# A nanobody against a phage head-tail adaptor

A phenylalanine sits in a loop of this Staphylococcaceae phage head-tail adaptor, immediately after a run of aspartates. That loop, together with nearby strands and a cluster of basic residues, forms the site facing our 115-residue nanobody.

Target: MAYHFNSRIEIIKEVEGDDDFLPGGGGTVDKTIAKPWADVRTIKGSEYADLGTTVNEYPIRFIIRYREGIENAHFVKYGKRKYNIKSVTNDNGRNQTLTIFAISKFM

Starting nanobody: EVQLVESGGGLVQTGDSLRLSCAASGSDLYFAIMAWFRQAPGKQRELVARVTYDGDTYYADFAKVRFTISRDTAKQTVYLQMSSLRPEDTAVYYCAVRLSLDKYWGQGTQVTVSS

Backbone model:
């Protein structure tokens, strides 16, 4: 399968903030982990129903070259959305590509 | 290289309203937290209000009833609508932006509320 790594994405983790913008330690800030190039695969309406997502969820797949340190607790910023990572799959276990399945709940 | 330009300050009377504006340029700030701070003479700078990219707001107790923060994401602009102004609201008001771990500050705009 041919991949086209032509979209820049930003992978972040949330860290707790306790500073002048976030008084009382009640918020988080985004810390950049990586900005890889990705093949972005939007999920079509028929796949929506099979995935069991709700009306206000936006599922998406990002395929990147293999790297360590990406976890389900992390997020992807892409296309004016912040997606929660739901799974990270080492494609065929060969350390060549990762498939990141993520969902935006912002909508 | 992020630049923040405040406007809308001035001299007003007790009970008046003012709307502060802050235009941000020089970087893509879509995901930033945008905020207003103020510093009165002899006091420390304090948060007035902030708004996240997805519309979540926070207000200091003194601002909760009388002030409203909003943003126009397309214009990268943040506003502070101040109502029922009091002399104790007299301060320099600073626009501020946080993108990831980085913080950026405007030069400030003076708001003076006379009796």
């Amino acid at each position: 399968m041919a991949y086209h790594f032509n979209s820049r994405i930003e992978i972040i983790k949330e860290v707790e903030g306790d500073d002048d913008f976030l008084p009382g330690g009640g918020g988080t800030v985004d810390k950049t982990i990586a900005k890889p190039w990705a093949d972005v695969r939007t999920i079509k309406g028929s796949e929506y129903a099979d995935l069991g997502t709700t009306v206000n969820e936006y599922p998406i797949r990002f395929i990147i070259r293999y790297r360590e340190g990406i976890e389900n607790a992390h997020f992807v910023k892409y296309g004016k959305r912040k997606y929660n990572i739901k799974s990270v799959t080492n494609d065929n276990g060969r350390n060549q590509t990762l498939t990141i399945f993520a969902i935006s709940k912002f909508m | 290289e992020v630049q923040l330009v405040e406007s809308g300050g001035g001299l007003v009377q007790t009970g008046d309203s003012l709307r502060l504006s802050c235009a941000a340029s020089g970087s893509d700030l879509y995901f930033a937290i945008m905020a207003w701070f103020r510093q009165a003479p002899g006091k420390q700078r304090e948060l007035v209000a902030r708004v996240t990219y997805d519309g979540d707001t926070y207000y200091a107790d003194f601002a909760k009833v009388r002030f409203t923060i909003s943003r126009d994401t397309a214009k990268q602009t943040v506003y502070l609508q101040m109502s029922s102004l009091r002399p104790e609201d007299t301060a320099v008001y600073y626009c501020a932006v946080r993108l990831s771990l980085d913080k950026y500050w405007g030069q400030g705009t003076q708001v003076t509320v006379s009796s």

Numbering runs sequentially along each chain, with no antibody scheme. Every structure and outcome here is a computed prediction, and none is a laboratory measurement. Each variant is built on the incumbent, the best design so far, and compared with it.

At the outset, the target's phenylalanine, F21, is surrounded by the binder's I33, A35, F37, A96, R98, K103 and W105. The binder's CDR3 also pairs with the target's D19 and D20, while CDR1 lies against the target's K77, K80 and R81.

## The CDR2 edge and the F21 pocket

The first substitution is Y53→G, at a CDR2 tyrosine that only grazes the target's K82. What it produces is weaker predicted binding, so Y53 stays. The variant has no reliable placement on the target. So faint a contact hardly explains this, though glycine may loosen the loop or remove support for its neighbours.

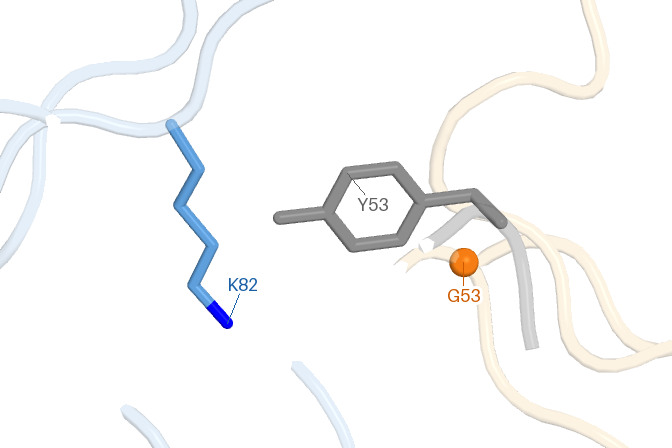
Y53→G near the target's K82, with the old side chain in gray, the new one in orange and target residues in blue. Each close-up shows one of several predicted models, with close polar atoms joined by dashes; the description keeps to bonds found in a majority of the models.

A96→P changes a small residue at the base of CDR3 that touches the target's F21. With proline in place, the binder appears in the model to match the incumbent, which is kept. P96 still meets F21, although the binder's W105 no longer does. Proline is probably compact enough to fit without adding anything.

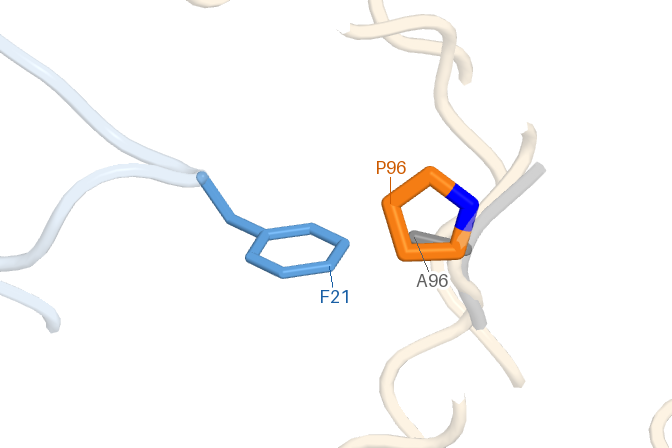
A96→P beside the target's F21.

A96→W puts the largest side chain at that same point of contact with F21. The target is expected to find this binder a looser partner, and no convincing complex emerges. Since alanine and proline both fit, tryptophan likely takes up space that the target's ring needs.

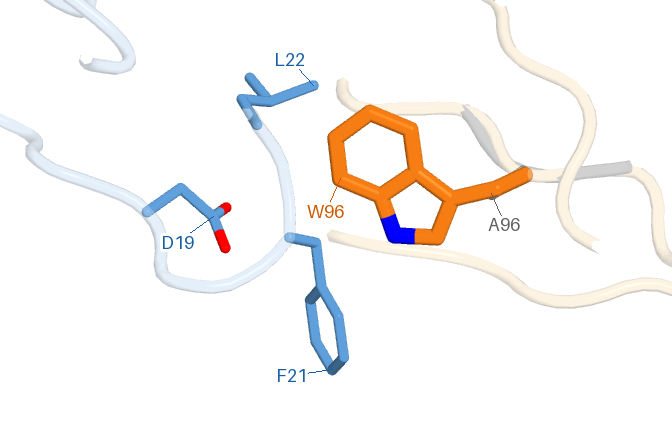
A96→W with the target's D19, F21 and L22.

## CDR3 on the strands, CDR1 on the basic cluster

S100N and K103D come as a pair, S100→N/K103→D. The binder's S100 hydrogen-bonds to the backbone of the target's D30, while K103 forms salt bridges with D19 and D20 and touches F21. The pair produces essentially unaltered predicted binding and is not adopted.

N100 now hydrogen-bonds to the target's T32, and D103 keeps the F21 contact without the salt bridges. The binder's R50 reaches L22 and its L101 reaches V29 and K31, while W105 leaves F21. Gains and losses may be cancelling.

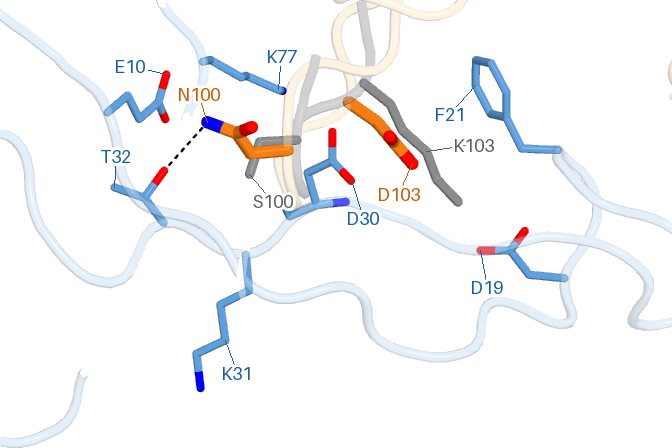
S100→N/K103→D with target residues including D19, F21, D30 and T32.

In CDR1, Y30→L replaces a tyrosine that rests against the target's K80 and hydrogen-bonds to its backbone. The modelled binder appears level with the incumbent, so tyrosine remains. Leucine loses the hydrogen bond but still lies against K80, and the binder's R50 picks up L22. Lysine has a long hydrocarbon stem, and covering it may matter more than the bond.

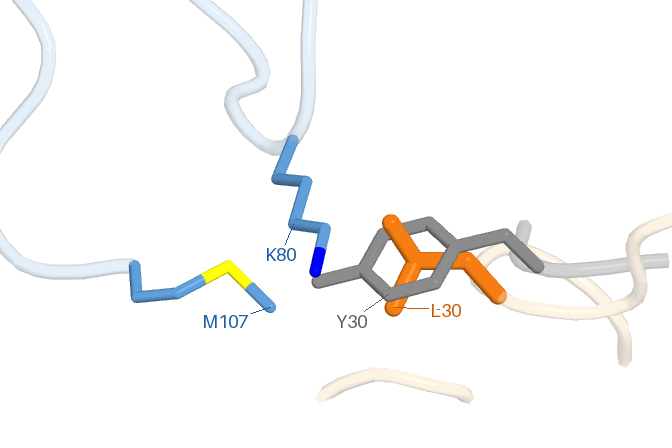
Y30→L with the target's K80 and M107.

Y30→S/F31→L changes that K80 contact together with the neighbouring binder phenylalanine, which spans the target's K77, K80 and R81. The prediction is that the target will find this a looser partner. The variant does not settle into a trustworthy position. Losing both rings plausibly leaves too little surface against the basic side chains, but the blame cannot be divided.

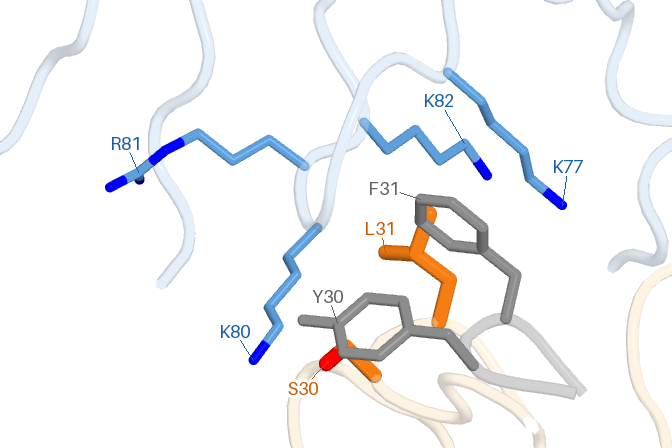
Y30→S/F31→L facing the target's K77, K80, R81 and K82.

Next, S100→N comes alone, replacing the serine bonded to the target's D30 backbone. What it produces is tighter predicted binding, and this variant becomes the incumbent.

N100 hydrogen-bonds to the target's E10, T32 and K77 and leans on D30, while the binder's L101 gains K31. Asparagine reaches farther than serine, and its amide can both donate and accept hydrogen bonds, which likely suits this polar patch. The result also suggests that K103→D cancelled the benefit in the earlier pair, as expected of an aspartate facing an acidic loop.

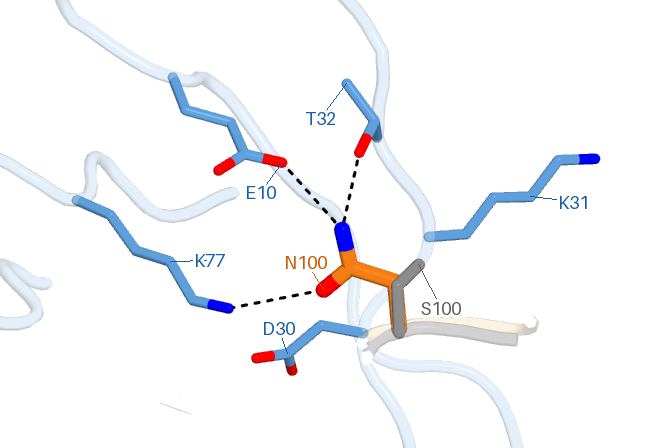
S100→N among the target's E10, D30, K31, T32 and K77.

V97→H/N100→F alters a binder valine that just brushes F21, along with the asparagine bonded to E10, T32 and K77. With both in place, the binder is predicted to fall far short of the incumbent, and no dependable binding mode is found. Phenylalanine cannot make the amide's hydrogen bonds, and histidine may disturb the base of CDR3. Either could be responsible.

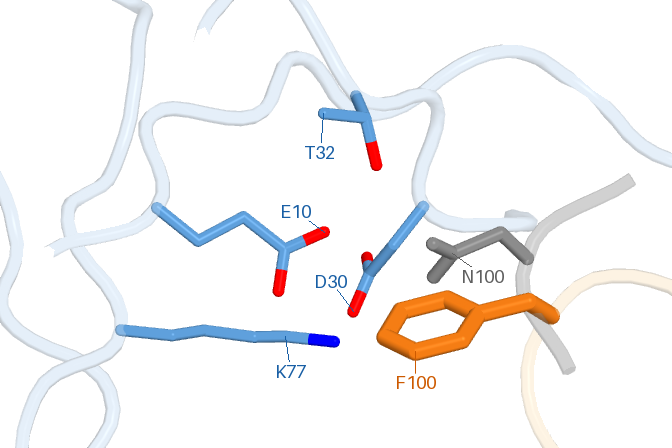
N100→F, from the V97→H/N100→F variant, with the target's E10, D30, T32 and K77.

## Along the acidic loop and its flanks

The binder's R98 forms a salt bridge with the target's D19 and lies across F21 and V29. If R98→V is engineered in, the target is expected to find the binder a looser partner. Valine retains only F21. The binder's K103 also loses its bridge to D20 and N100 slips off D30, although L101 gains V15. A short side chain probably cannot span the gap between loop and strand.

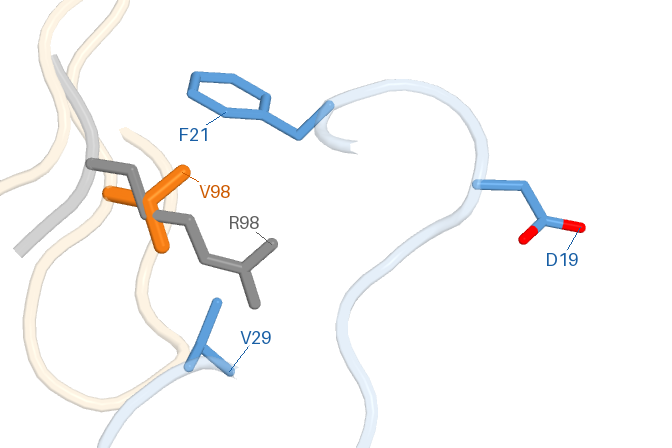
R98→V with the target's D19, F21 and V29.

Y30→N places a small polar residue where the binder's tyrosine rests on the target's K80. The computed result is weaker binding. Asparagine scarcely reaches K80, and a new contact between the binder's F31 and K82 does not compensate. Given that leucine was tolerated, this position seems to need nonpolar bulk.

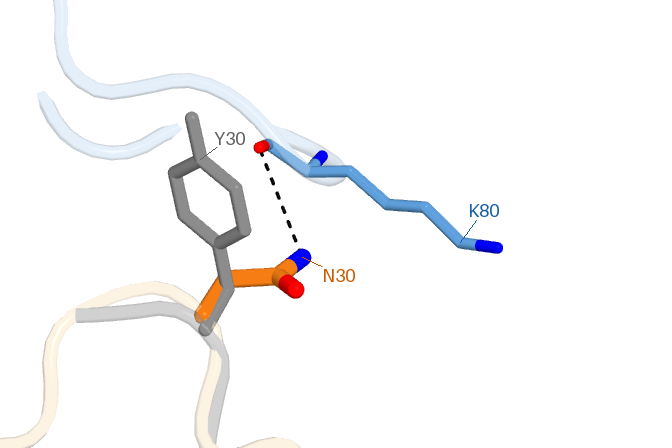
Y30→N beside the target's K80, with the old binder laid onto the new pose.

L101→R swaps out the CDR3 leucine that lies against the target's K31. With arginine there, the binder appears in the model to underperform the incumbent. R101 still touches K31 but brings its own positive charge close to the lysine's. Repulsion is the likely cost, one that leucine avoids while touching the same residue.

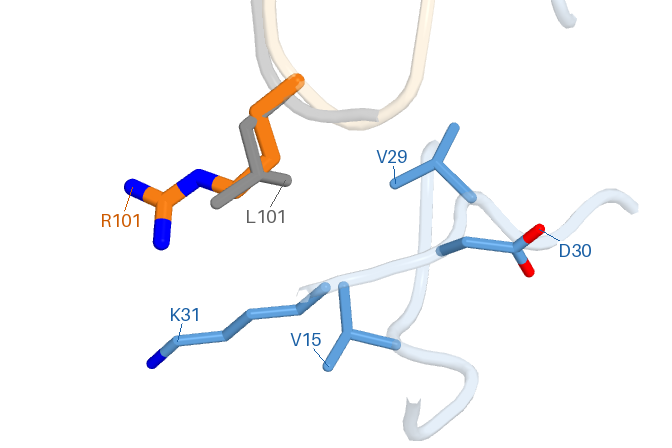
L101→R with the target's V15, V29, D30 and K31.

F31→Q changes only the binder's ring that spans K77, K80 and R81. The target is predicted to find this variant a far looser partner, and the model cannot place it with any certainty. An aromatic face can cover the stems of lysine and arginine and attract their charges. A flexible amide is probably a poor replacement, which also fits the earlier result with F31→L in a pair.

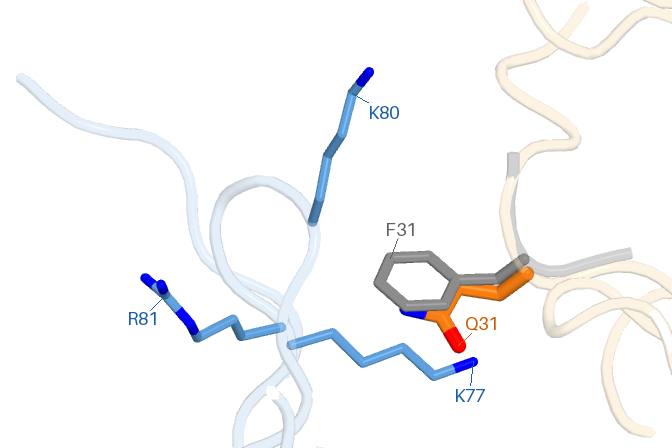
F31→Q facing the target's K77, K80 and R81.

R98→K keeps the positive charge at the binder position that bridges to D19 and touches F21 and V29. What it produces is weaker predicted binding. Lysine preserves both the salt bridge and those contacts, and the binder's K103 gains a contact with D19, so the contacts alone do not explain the drop. Arginine's broad, flat end may cover this surface better than lysine's narrow tip.

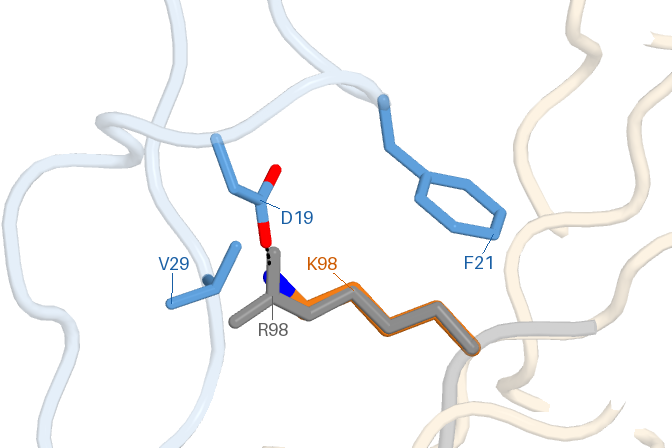
R98→K with the target's D19, F21 and V29.

R98→Y offers a neutral ring in place of the same arginine and its D19 salt bridge. With tyrosine in place, the binder is predicted to outbind the incumbent, and it takes over that role.

Y98 lies against the target's D18, F21 and V29 and hydrogen-bonds to the D18 backbone. The binder's N100 gives up E10 and D30 but gains a bond to the T32 backbone, while L101 reaches V15 and I33 eases away from F21. Taken with valine and lysine, this suggests that position 98 rewards a long, flat side chain more than a positive charge.

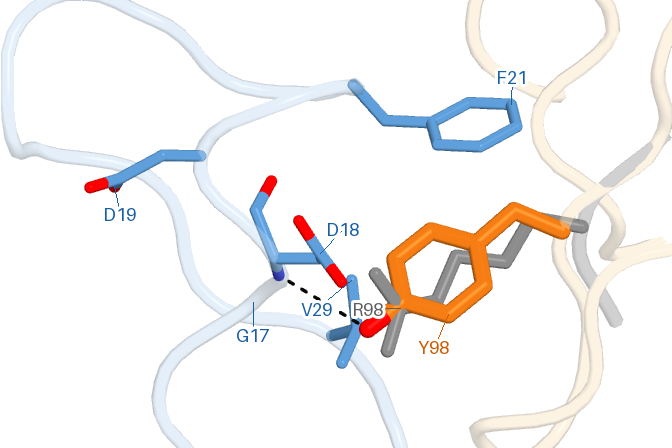
R98→Y with the target's G17, D18, D19, F21 and V29.

## Around the rim of the interface

Y58→F/V97→F removes the hydroxyl from a CDR2 tyrosine resting on the target's P23 and enlarges the valine that grazes F21. The target is expected to find the binder a more or less unchanged partner, so the incumbent stands. F58 still meets P23, and F97 has no lasting contact with the target. The ring at 58 is probably sufficient for the proline contact.

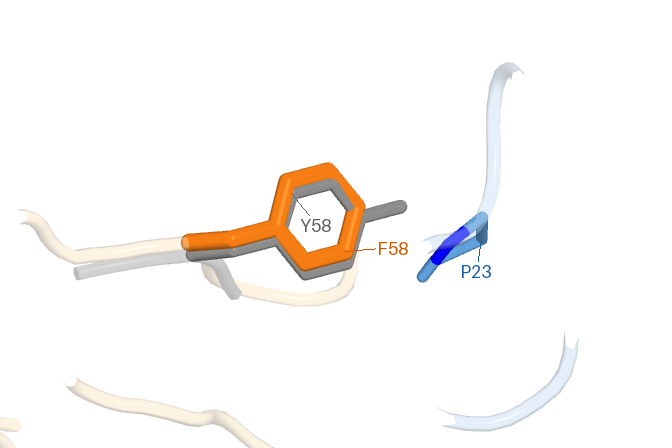
Y58→F, from the Y58→F/V97→F variant, against the target's P23.

D56→S/L99→D changes a CDR2 residue and a CDR3 residue, neither of which touches the target consistently. What the pair produces is tighter predicted binding, and both substitutions are carried forward.

The new side chains make no lasting target contact either. Elsewhere, the binder's R50 now hydrogen-bonds to the F21 backbone and lies against L22, while L101 lets go of V15. The effect looks indirect, perhaps through loop shape or the placement of charge, and neither substitution can be credited alone.

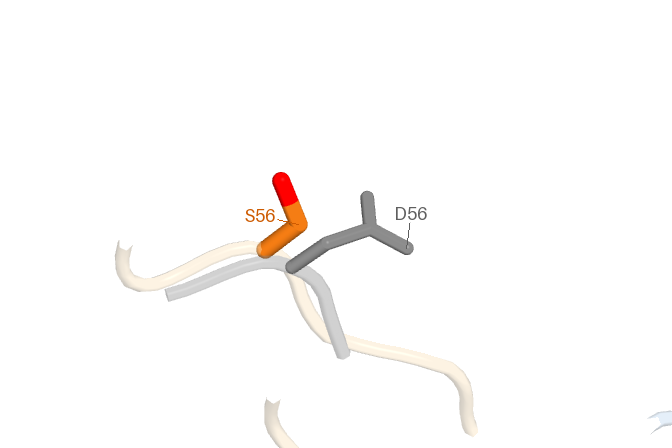
D56→S, from the D56→S/L99→D variant, with no target residue close enough to be drawn.

Y30→R brings a long, charged side chain to the binder's contact with K80. In the model, this binder underperforms the incumbent. R30 hydrogen-bonds to the backbone of the target's G79 but no longer covers K80, and new contacts from the binder's I33 to L22 and Y98 to G17 do not make up the difference. Again the nonpolar contact seems the valuable one, and the basic surroundings may also disfavor arginine.

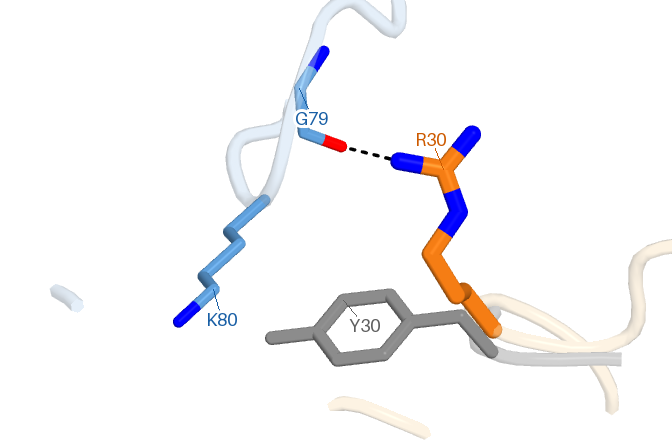
Y30→R with the target's G79 and K80.

Y30→R/R50→Y repeats that change at the K80 contact and also replaces the binder arginine that holds the F21 backbone and touches L22. The target is predicted to find this a far looser partner, with no credible arrangement of the complex. Because the drop exceeds that of Y30→R alone, R50→Y probably adds a cost, perhaps by losing the backbone bond or crowding the target's loop.

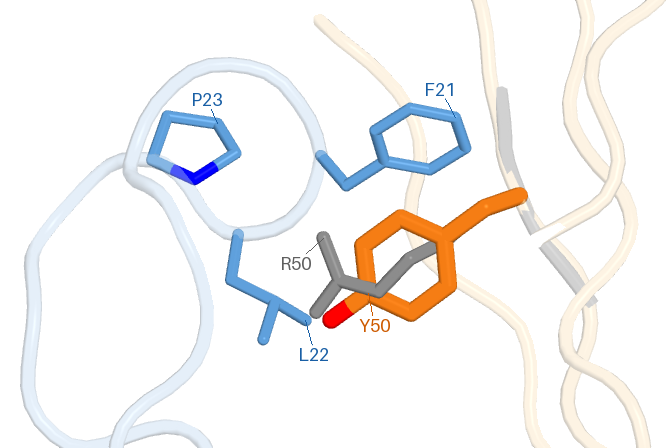
R50→Y, from the Y30→R/R50→Y variant laid onto the earlier design's pose, with the target's F21, L22 and P23.

I33→V/Y53→H trims two light contacts, since the binder's I33 skims F21, L22 and V29 and its Y53 skims K82 and M107. The computed outcome is much weaker binding.

V33 only brushes F21, and H53 has no persistent target contact. The binder's F37 loses D20 and R50 loses its bond to the F21 backbone, though L101 regains V15. These peripheral residues may brace the more central ones, but their separate effects cannot be read from the pair.

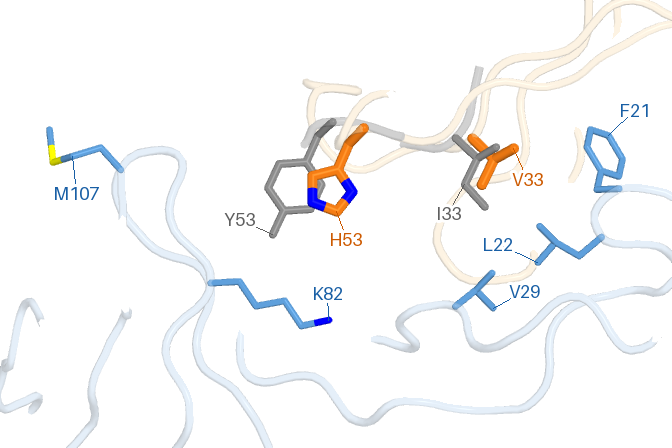
I33→V/Y53→H with the target's F21, L22, V29, K82 and M107.

## What this target wants

The best design carries D56→S/R98→Y/L99→D/S100→N. Its interface is modelled with confidence, and its predicted binding is far better than that of the starting nanobody.

Final nanobody: EVQLVESGGGLVQTGDSLRLSCAASGSDLYFAIMAWFRQAPGKQRELVARVTYDGSTYYADFAKVRFTISRDTAKQTVYLQMSSLRPEDTAVYYCAVYDNLDKYWGQGTQVTVSS

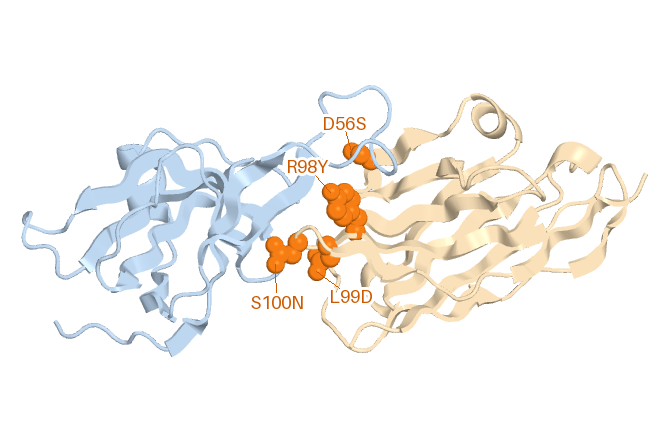
The whole final complex, with the target in pale blue, the binder in pale orange and side chains that differ from the start as orange spheres.

The predictions favor a roomy, largely nonpolar pocket for the target's F21, lined by the binder's A35, F37, A96, Y98, K103 and W105, with a compact residue at 96. Position 98 does best as tyrosine, reaching from D18 across F21 to V29. Along the same target loop, the models favor keeping K103 opposite D18 and D20, R50 at the F21 backbone, and a ring at 58 that joins L47 on P23.

On the strands, they favor asparagine at binder position 100 to hydrogen-bond with T32, and leucine at 101 against K31. The target's basic cluster is best met by phenylalanine at 31 and a bulky uncharged residue, tyrosine or leucine, at 30. S56 and D99 are favored as a pair, for reasons that remain unclear.

The predictions argue against a large residue at 96, a short or narrow one at 98, small polar replacements in the CDR1 contact, and positive charge beside the target's K31 or K80. They also advise caution with lightly touching residues such as the binder's Y53, whose value may be greater than its contacts suggest.